Sequence variants of a nanobody against phosphoenolpyruvate–glycerone phosphotransferase

The starting design is a nanobody that sits across helices and neighbouring loops of its target, a phosphoenolpyruvate–glycerone phosphotransferase from Bacilli.

Target sequence: MSDLGIVIVSHSKGIASGIGDLLAEVAKDVAITSVGGHEDGGIGTSFDQVQMVVDQNPKSHLLAFFDLGSARMNLEMVADFTDKELSIMQVPIVEGAYTAAALIQAGVDKEAILQQLSELEIKK

Starting design: EVQLVESGGGLVQPGRSLTLSCAASGFTGVLRTVGWYRQAPGKQRELVAAIGDVEAKYADSVKGRFTISRDNAKNSIYLQMNSLRPEDTALYYCAAIDSVVGAAYWGQGTQVTVSS

Predicted starting complex, target first:
């Protein structure tokens, strides 16, 4: 397996867990960690929780997918402090994460995966 | 709308201390992630310290010397800078992230100059 893992960050616990469930169906050997919302159940993102799901993912190169801008900004702050390689993907969260998971599961090499994800790039 | 105003910068000798303050106003939500960035002349802006709800993190270059803190009652963010070095010379920016709307808020910066 590649050194690639997937991190999903959403403003909603339900969105994060639902995307995680979707990916697990097609990518059972891919390391996927996800977080959404605050610990008190509110909508938003948490620096502490993003840091936790990055640290808990066992892979050394993480592809991070997010829904809204504050999730991206928390990811950017975590990226500055982590020893892992964190690639923050400016792609649609569901389509991008699904594509990445399926390609990693299929054993596609890292450079080809990143190339395919770049074709999904959007302004977010 | 949120405004961040930094203060506390100045010219100091190496080895001395400064406390930077960042006053936040005009927000209607919770600013759950706050940080301090710095930019030296001719260099890229770098994240120096960040604090979420619980944990603070620091760049390796300042770990053990700088401490970030917040006072939610005063809507203020602080950076205590001890044992200052010439390489800490930079324009220091306070930043905050709105956890819901995804906006980053930046101050105008306060200059710290460490020189003999």
């Amino acid at each position: 397996m590649s050194d690639l893992g997937i991190v999903i960050v959403s403003h909603s616990k339900g969105i994060a867990s639902g995307i995680g469930d979707l990916l697990a169906e097609v990518a059972k050997d891919v390391a996927i960690t996800s977080v959404g919302g605050h610990e008190d159940g509110g909508i938003g993102t948490s620096f502490d929780q993003v840091q936790m799901v990055v640290d808990q993912n066992p892979k050394s190169h993480l592809l991070a997918f997010f829904d809204l801008g504050s999730a991206r900004m928390n990811l950017e702050m975590v990226a500055d402090f982590t020893d892992k390689e964190l690639s923050i993907m400016q792609v649609p969260i569901v389509e991008g994460a699904y594509t990445a998971a399926a390609l990693i599961q299929a054993g596609v090499d890292k450079e080809a995966i990143l190339q395919q994800l770049s074709e999904l790039e959007i302004k977010k | 709308e949120v405004q961040l105003v930094e203060s506390g910068g100045g010219l100091v000798q190496p080895g001395r201390s400064l406390t930077l303050s960042c006053a936040a106003s005009g927000f209607t939500g919770v600013l759950r992630t706050v940080g301090w960035y710095r930019q030296a002349p001719g260099k890229q802006r770098e994240l120096v310290a960040a604090i979420g709800d619980v944990e603070a993190k620091y760049a390796d270059s300042v770990k053990g010397r700088f401490t970030i803190s917040r006072d939610n009652a005063k809507n203020s963010i602080y950076l205590q800078m001890n044992s200052l070095r010439p390489e800490d010379t930079a324009l220091y920016y306070c930043a905050a992230i709105d956890s819901v709307v995804g906006a980053a808020y930046w101050g105008q910066g306060t200059q710290v100059t460490v020189s003999s």

Binder residues T33, Y37, L47, A50, K57 and I97 cover a largely hydrophobic surface formed by target F47, M73, M77 and F81. The CDR2 backbone hydrogen-bonds to target D48, while binder R32 in CDR1 and S99 in CDR3 reach the target's loops.

Structures and outcomes alike are computed rather than measured, with each edit's effect inferred from the predicted interface. Numbering is sequential along each chain and follows no antibody scheme. Every edit is made in the binder, and each design is compared with its parent, the best design so far.

1. The edit is T to I at position 33, where threonine lies against target F47 and M77 and hydrogen-bonds to N74. It is predicted to destabilize the complex greatly. No reliable pose emerges, but isoleucine lacks the hydroxyl, and its extra bulk may crowd the site.

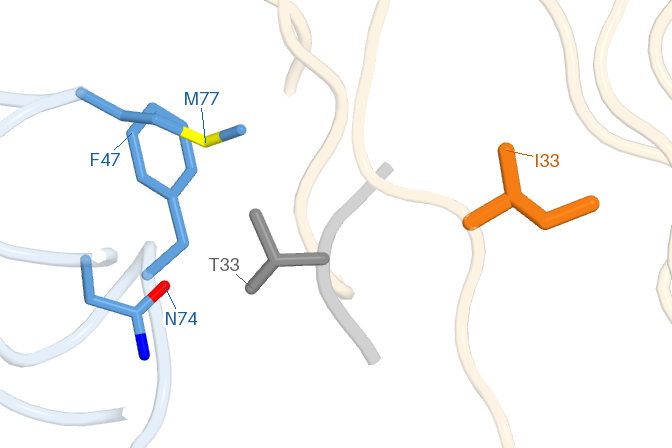
T to I at position 33, overlaid on the parent's pose, with the old side chain gray, the new one orange and target F47, N74 and M77 blue. Only one of the repeated predictions is pictured each time, with dashes for its possible hydrogen bonds; a bond that most other predictions lack is treated as absent in the text.

2. This design combines G to A at position 52 with Y to P at position 58, both in CDR2. The glycine grazes target F47 and D48, and the tyrosine grazes F81. Strong destabilization is predicted, and the binder's placement becomes uncertain. Both edits restrict the backbone, so either might distort CDR2.

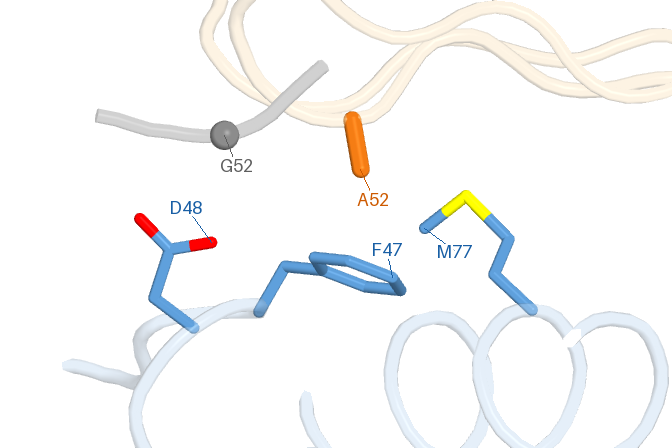
G to A at position 52, with target F47, D48 and M77.

3. A to R at position 50 accompanies V to Y at position 100. The alanine rests on target F47 and F81, while the valine only brushes H11, I43 and S70. The pair is predicted to destabilize the complex severely, leaving no dependable pose. A long, charged arginine probably fits poorly against the aromatic rings, although the tyrosine may contribute.

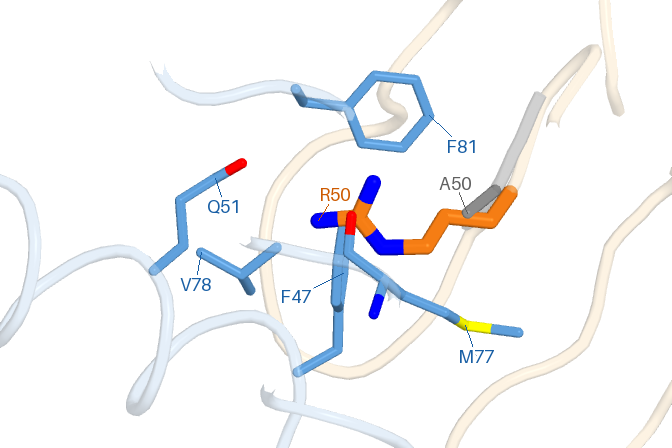
A to R at position 50, overlaid on the parent's pose, with target F47, M77 and F81 among the residues drawn.

4. In CDR3, the edits are S to L at position 99 and G to Y at position 102. The serine hydrogen-bonds to target H38 and, through its backbone, to H11, T45 and S70. The glycine lightly touches target G69, S70 and M73. The predicted complex is much less stable, and its geometry is uncertain. Loss of the serine hydroxyl or crowding by either larger residue could be responsible.

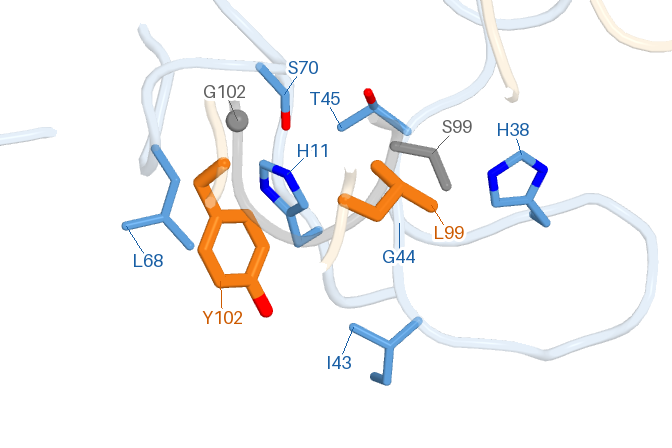
S to L at position 99 and G to Y at position 102, near target H11, H38, T45 and S70.

5. The sole edit is G to D at position 102, where glycine skims target G69, S70 and M73. This is predicted to stabilize the complex, and the design becomes the parent. The aspartate lies against target L68 and G69 and hydrogen-bonds to the backbone of G69 and S70 and to the S70 side chain. Elsewhere, binder T33 gains a hydrogen bond to the target F47 backbone, and binder D53 to target S46. Backbone amides and a hydroxyl are good partners for a carboxylate, which likely explains the gain.

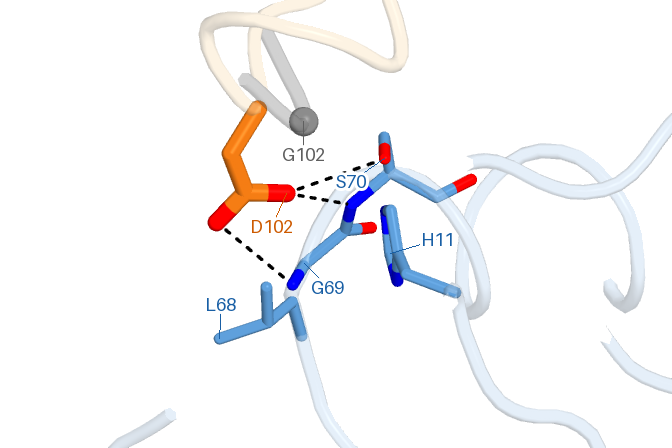
G to D at position 102, with target H11, L68, G69 and S70.

6. Next come A to L at position 50 and I to V at position 51. The alanine contacts target F47 and F81, whereas the isoleucine scarcely reaches F47. A large loss of stability is predicted, with no trustworthy pose. As with arginine in design 3, position 50 may lack room for a big side chain, though neither design isolates that edit.

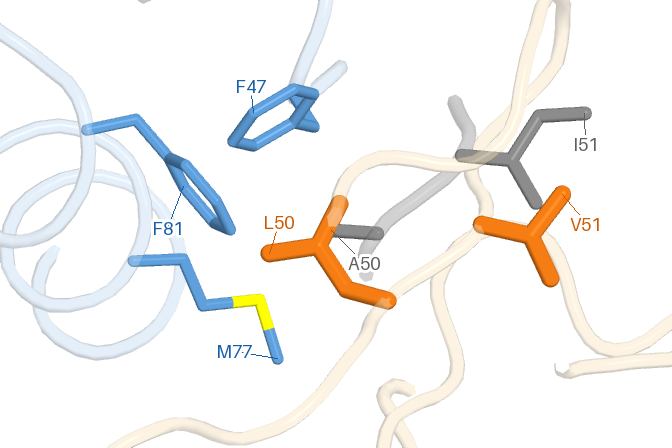
A to L at position 50 and I to V at position 51, with target F47, M77 and F81.

7. E to R at position 55 is paired with A to Y at position 59. The glutamate's backbone hydrogen-bonds to target D48, and the alanine grazes F81. Together the edits are predicted to destabilize the complex. Arginine keeps the backbone bond and leans on target D48, while tyrosine remains peripheral. Binder S99 gains a backbone bond to target T45, but binder R32 and D53 lose hydrogen bonds to target H38 and S46, and binder D102 loses its packing against target L68. These losses may outweigh any benefit of placing a positive charge near an aspartate.

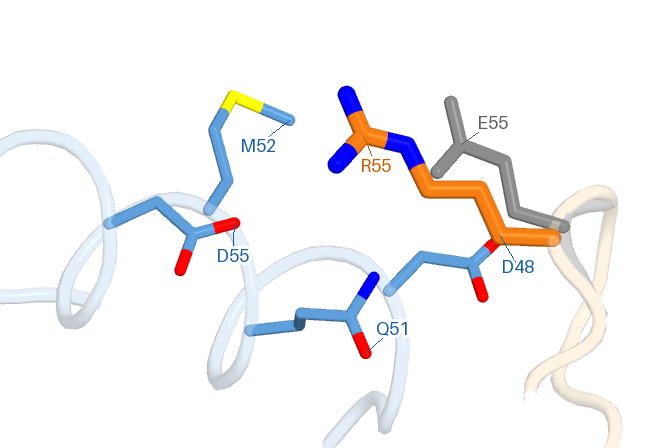
E to R at position 55, with target D48, Q51, M52 and D55.

8. This design carries R to D at position 32 and V to R at position 100. In the parent, the arginine touches and hydrogen-bonds to target H38, and the valine has no consistent contact. The prediction is a more stable complex, so both edits are kept. Binder D32 preserves the interactions with target H38, while binder R100 lies against that histidine and forms a salt bridge with target D40. Binder S99 also settles against target G44 and T45. The rearranged charges may suit this loop better, but neither edit can be credited alone.

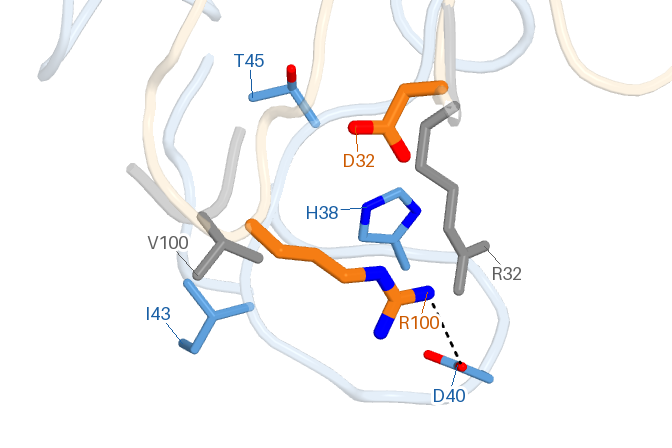
R to D at position 32 and V to R at position 100, with target H38, D40, I43 and T45.

9. The edits are E to I at position 55 and A to D at position 104. The glutamate bonds to target D48 through its backbone, and the alanine rests on target M73. Stabilization is predicted, and both edits pass into the parent. Isoleucine retains the backbone bond and adds packing against target D48, while the new aspartate still touches M73. Removing a negative charge near target D48 is a plausible cause, although position 104 may also matter.

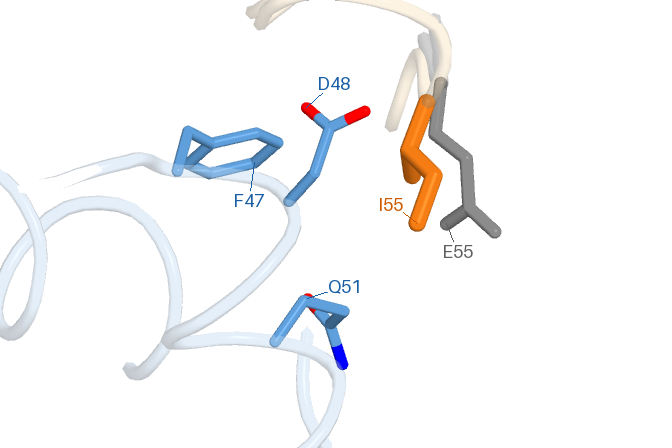
E to I at position 55, with target F47, D48 and Q51.

10. K to L at position 57 replaces a lysine lying across target F47, Q51 and F81. Predicted stability is essentially unchanged, and the parent stays. Leucine touches the same residues, though binder S99 loses its backbone bond to target H11. The lysine's hydrocarbon stem probably matters more here than its charge.

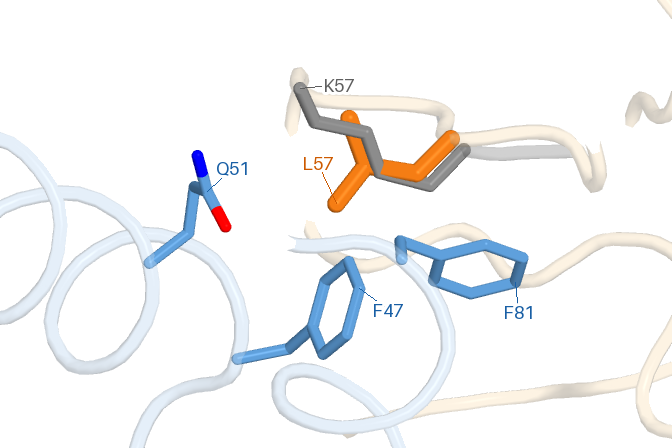
K to L at position 57, with target F47, Q51 and F81.

11. I to P at position 51 alters a residue in only marginal contact with target F47. The edit is predicted to destabilize the complex greatly, and the binder cannot be placed reliably. So slight a contact does not explain the result. Proline removes a backbone hydrogen-bond donor and may disrupt the strand supporting CDR2.

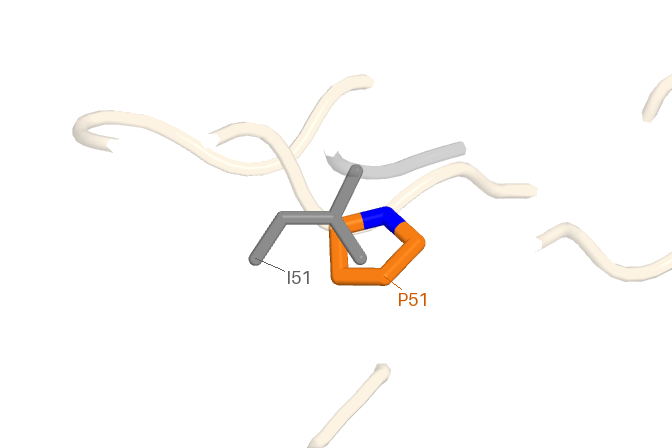
I to P at position 51, with no target residue near enough to be drawn.

12. The edit is K to R at position 57, where lysine contacts target F47, Q51 and F81. The complex is predicted to be about as stable as before, so lysine remains. Arginine keeps the aromatic contacts and hydrogen-bonds to target Q51 and the F81 backbone, while binder R100 loses its packing against target H38. The changes may cancel, or the new bonds may offer little over bonds to water.

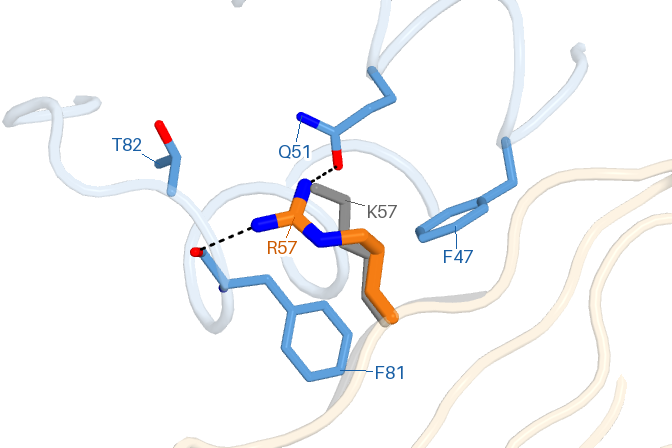
K to R at position 57, with target F47, Q51, F81 and T82.

13. A to G at position 50 comes with I to L at position 55. The alanine sits against target F47 and F81, and the isoleucine touches D48 and bonds to it through the backbone. This combination is predicted to destabilize the complex. Leucine keeps those interactions and also reaches target F47 and Q51, but glycine hardly meets the aromatic rings. Binder Y37 and I97 lose their packing against target M77, as does binder K57 against target Q51. Removing the alanine methyl may loosen the hydrophobic centre, though leucine could also shift the fit.

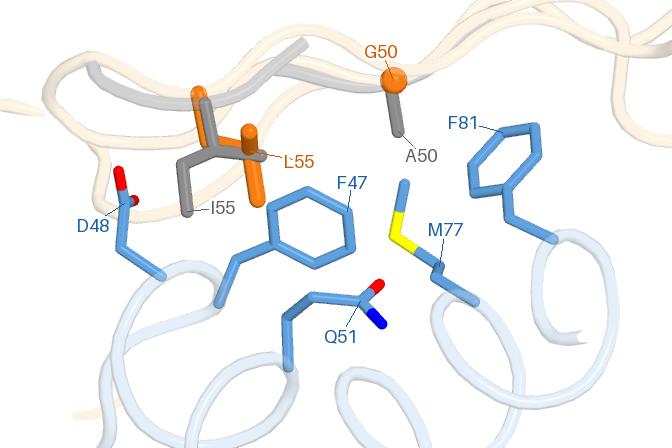
A to G at position 50 and I to L at position 55, with target F47, D48, Q51, M77 and F81.

14. I to T at position 55 replaces the isoleucine that rests on target D48. The predicted effect is neutral, and isoleucine is retained. Threonine keeps the backbone bond to target D48, adds a side-chain hydrogen bond to it and touches F47. A polar contact can apparently stand in for packing here.

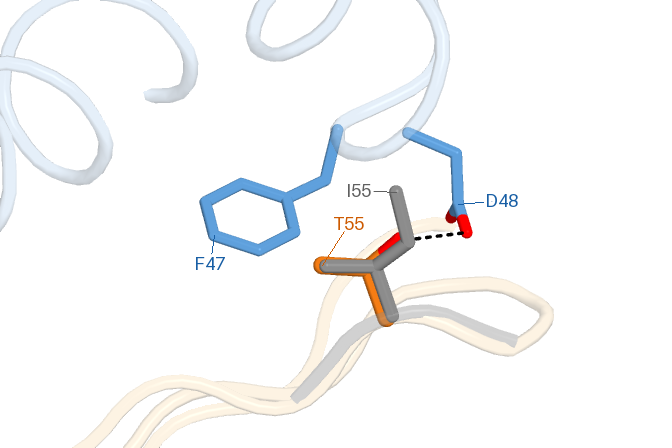
I to T at position 55, with target F47 and D48.

15. This design joins I to V at position 97 with R to N at position 100. The isoleucine spans target S70, M73, N74 and M77, and the arginine lies against H38. Predicted stability falls sharply. Valine retains only target S70 and M73, while asparagine merely brushes H38, I43 and G44. Both shorter side chains give up packing, so both may contribute.

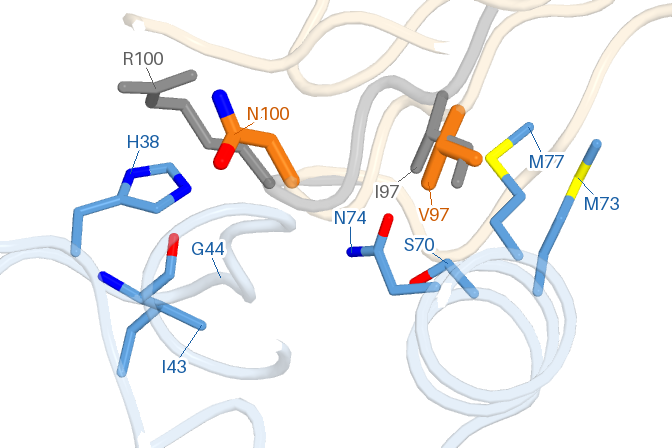
I to V at position 97 and R to N at position 100, near target H38, S70, M73, N74 and M77.

16. The edits are G to W at position 52 and D to M at position 102. The glycine grazes target F47 and D48, while the aspartate touches L68 and hydrogen-bonds to G69 and S70. The pair is predicted to destabilize the complex severely, and no credible pose results. Methionine cannot reproduce the carboxylate's hydrogen bonds, and tryptophan may not fit where glycine sits.

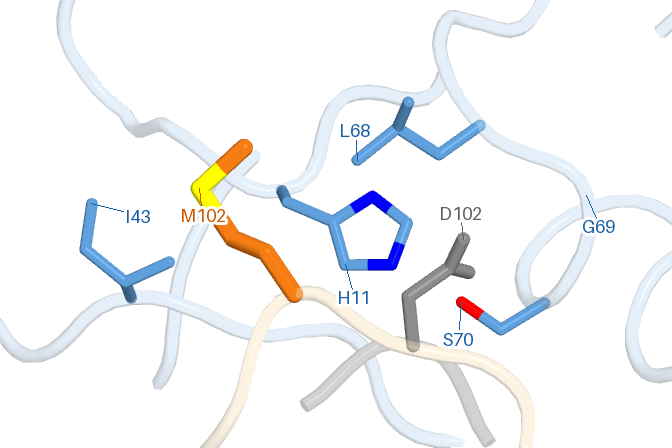
D to M at position 102, with target H11, I43, L68, G69 and S70.

Design 9 is the best overall, with a confidently modelled interface and a complex predicted to be far more stable than the starting one. It carries R to D at position 32, E to I at position 55, V to R at position 100, G to D at position 102 and A to D at position 104.

Final design: EVQLVESGGGLVQPGRSLTLSCAASGFTGVLDTVGWYRQAPGKQRELVAAIGDVIAKYADSVKGRFTISRDNAKNSIYLQMNSLRPEDTALYYCAAIDSRVDADYWGQGTQVTVSS

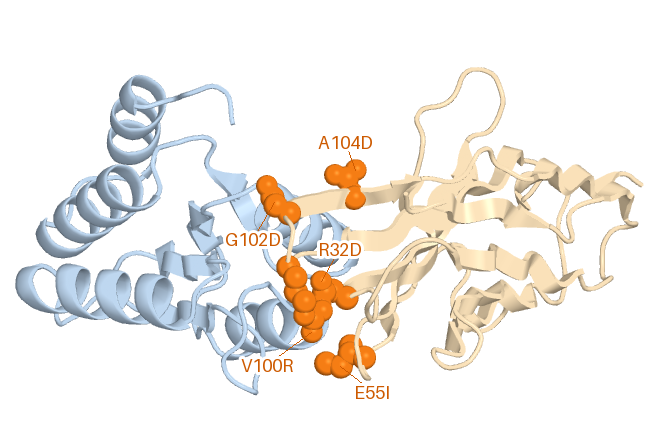
The whole final complex, with the target pale blue, the binder pale orange and side chains that differ from the start as orange spheres.

Against this target, the predictions favor close packing over its F47, M73, M77 and F81, supplied by binder T33, a small A50 and a full-length I97, with framework support from Y37, L47 and W106. At the polar edge, the clearest preference is for aspartate at binder position 102, facing target G69 and S70. Binder S99 and the pairing of D32 with R100 suit the loop around target H38, although the salt bridge to target D40 does not persist in the final model.

Near target D48, the predictions favor intact CDR2 backbone bonds and an uncharged isoleucine or threonine at binder position 55, both assessed alongside binder D104. Position 57 accepts lysine, leucine or arginine. They disfavor isoleucine at 33 and proline at 51. On the less certain evidence of paired edits, they also argue against resizing binder A50, enlarging G52 or S99, shortening I97 or R100, and placing a bulky hydrophobic residue at 102.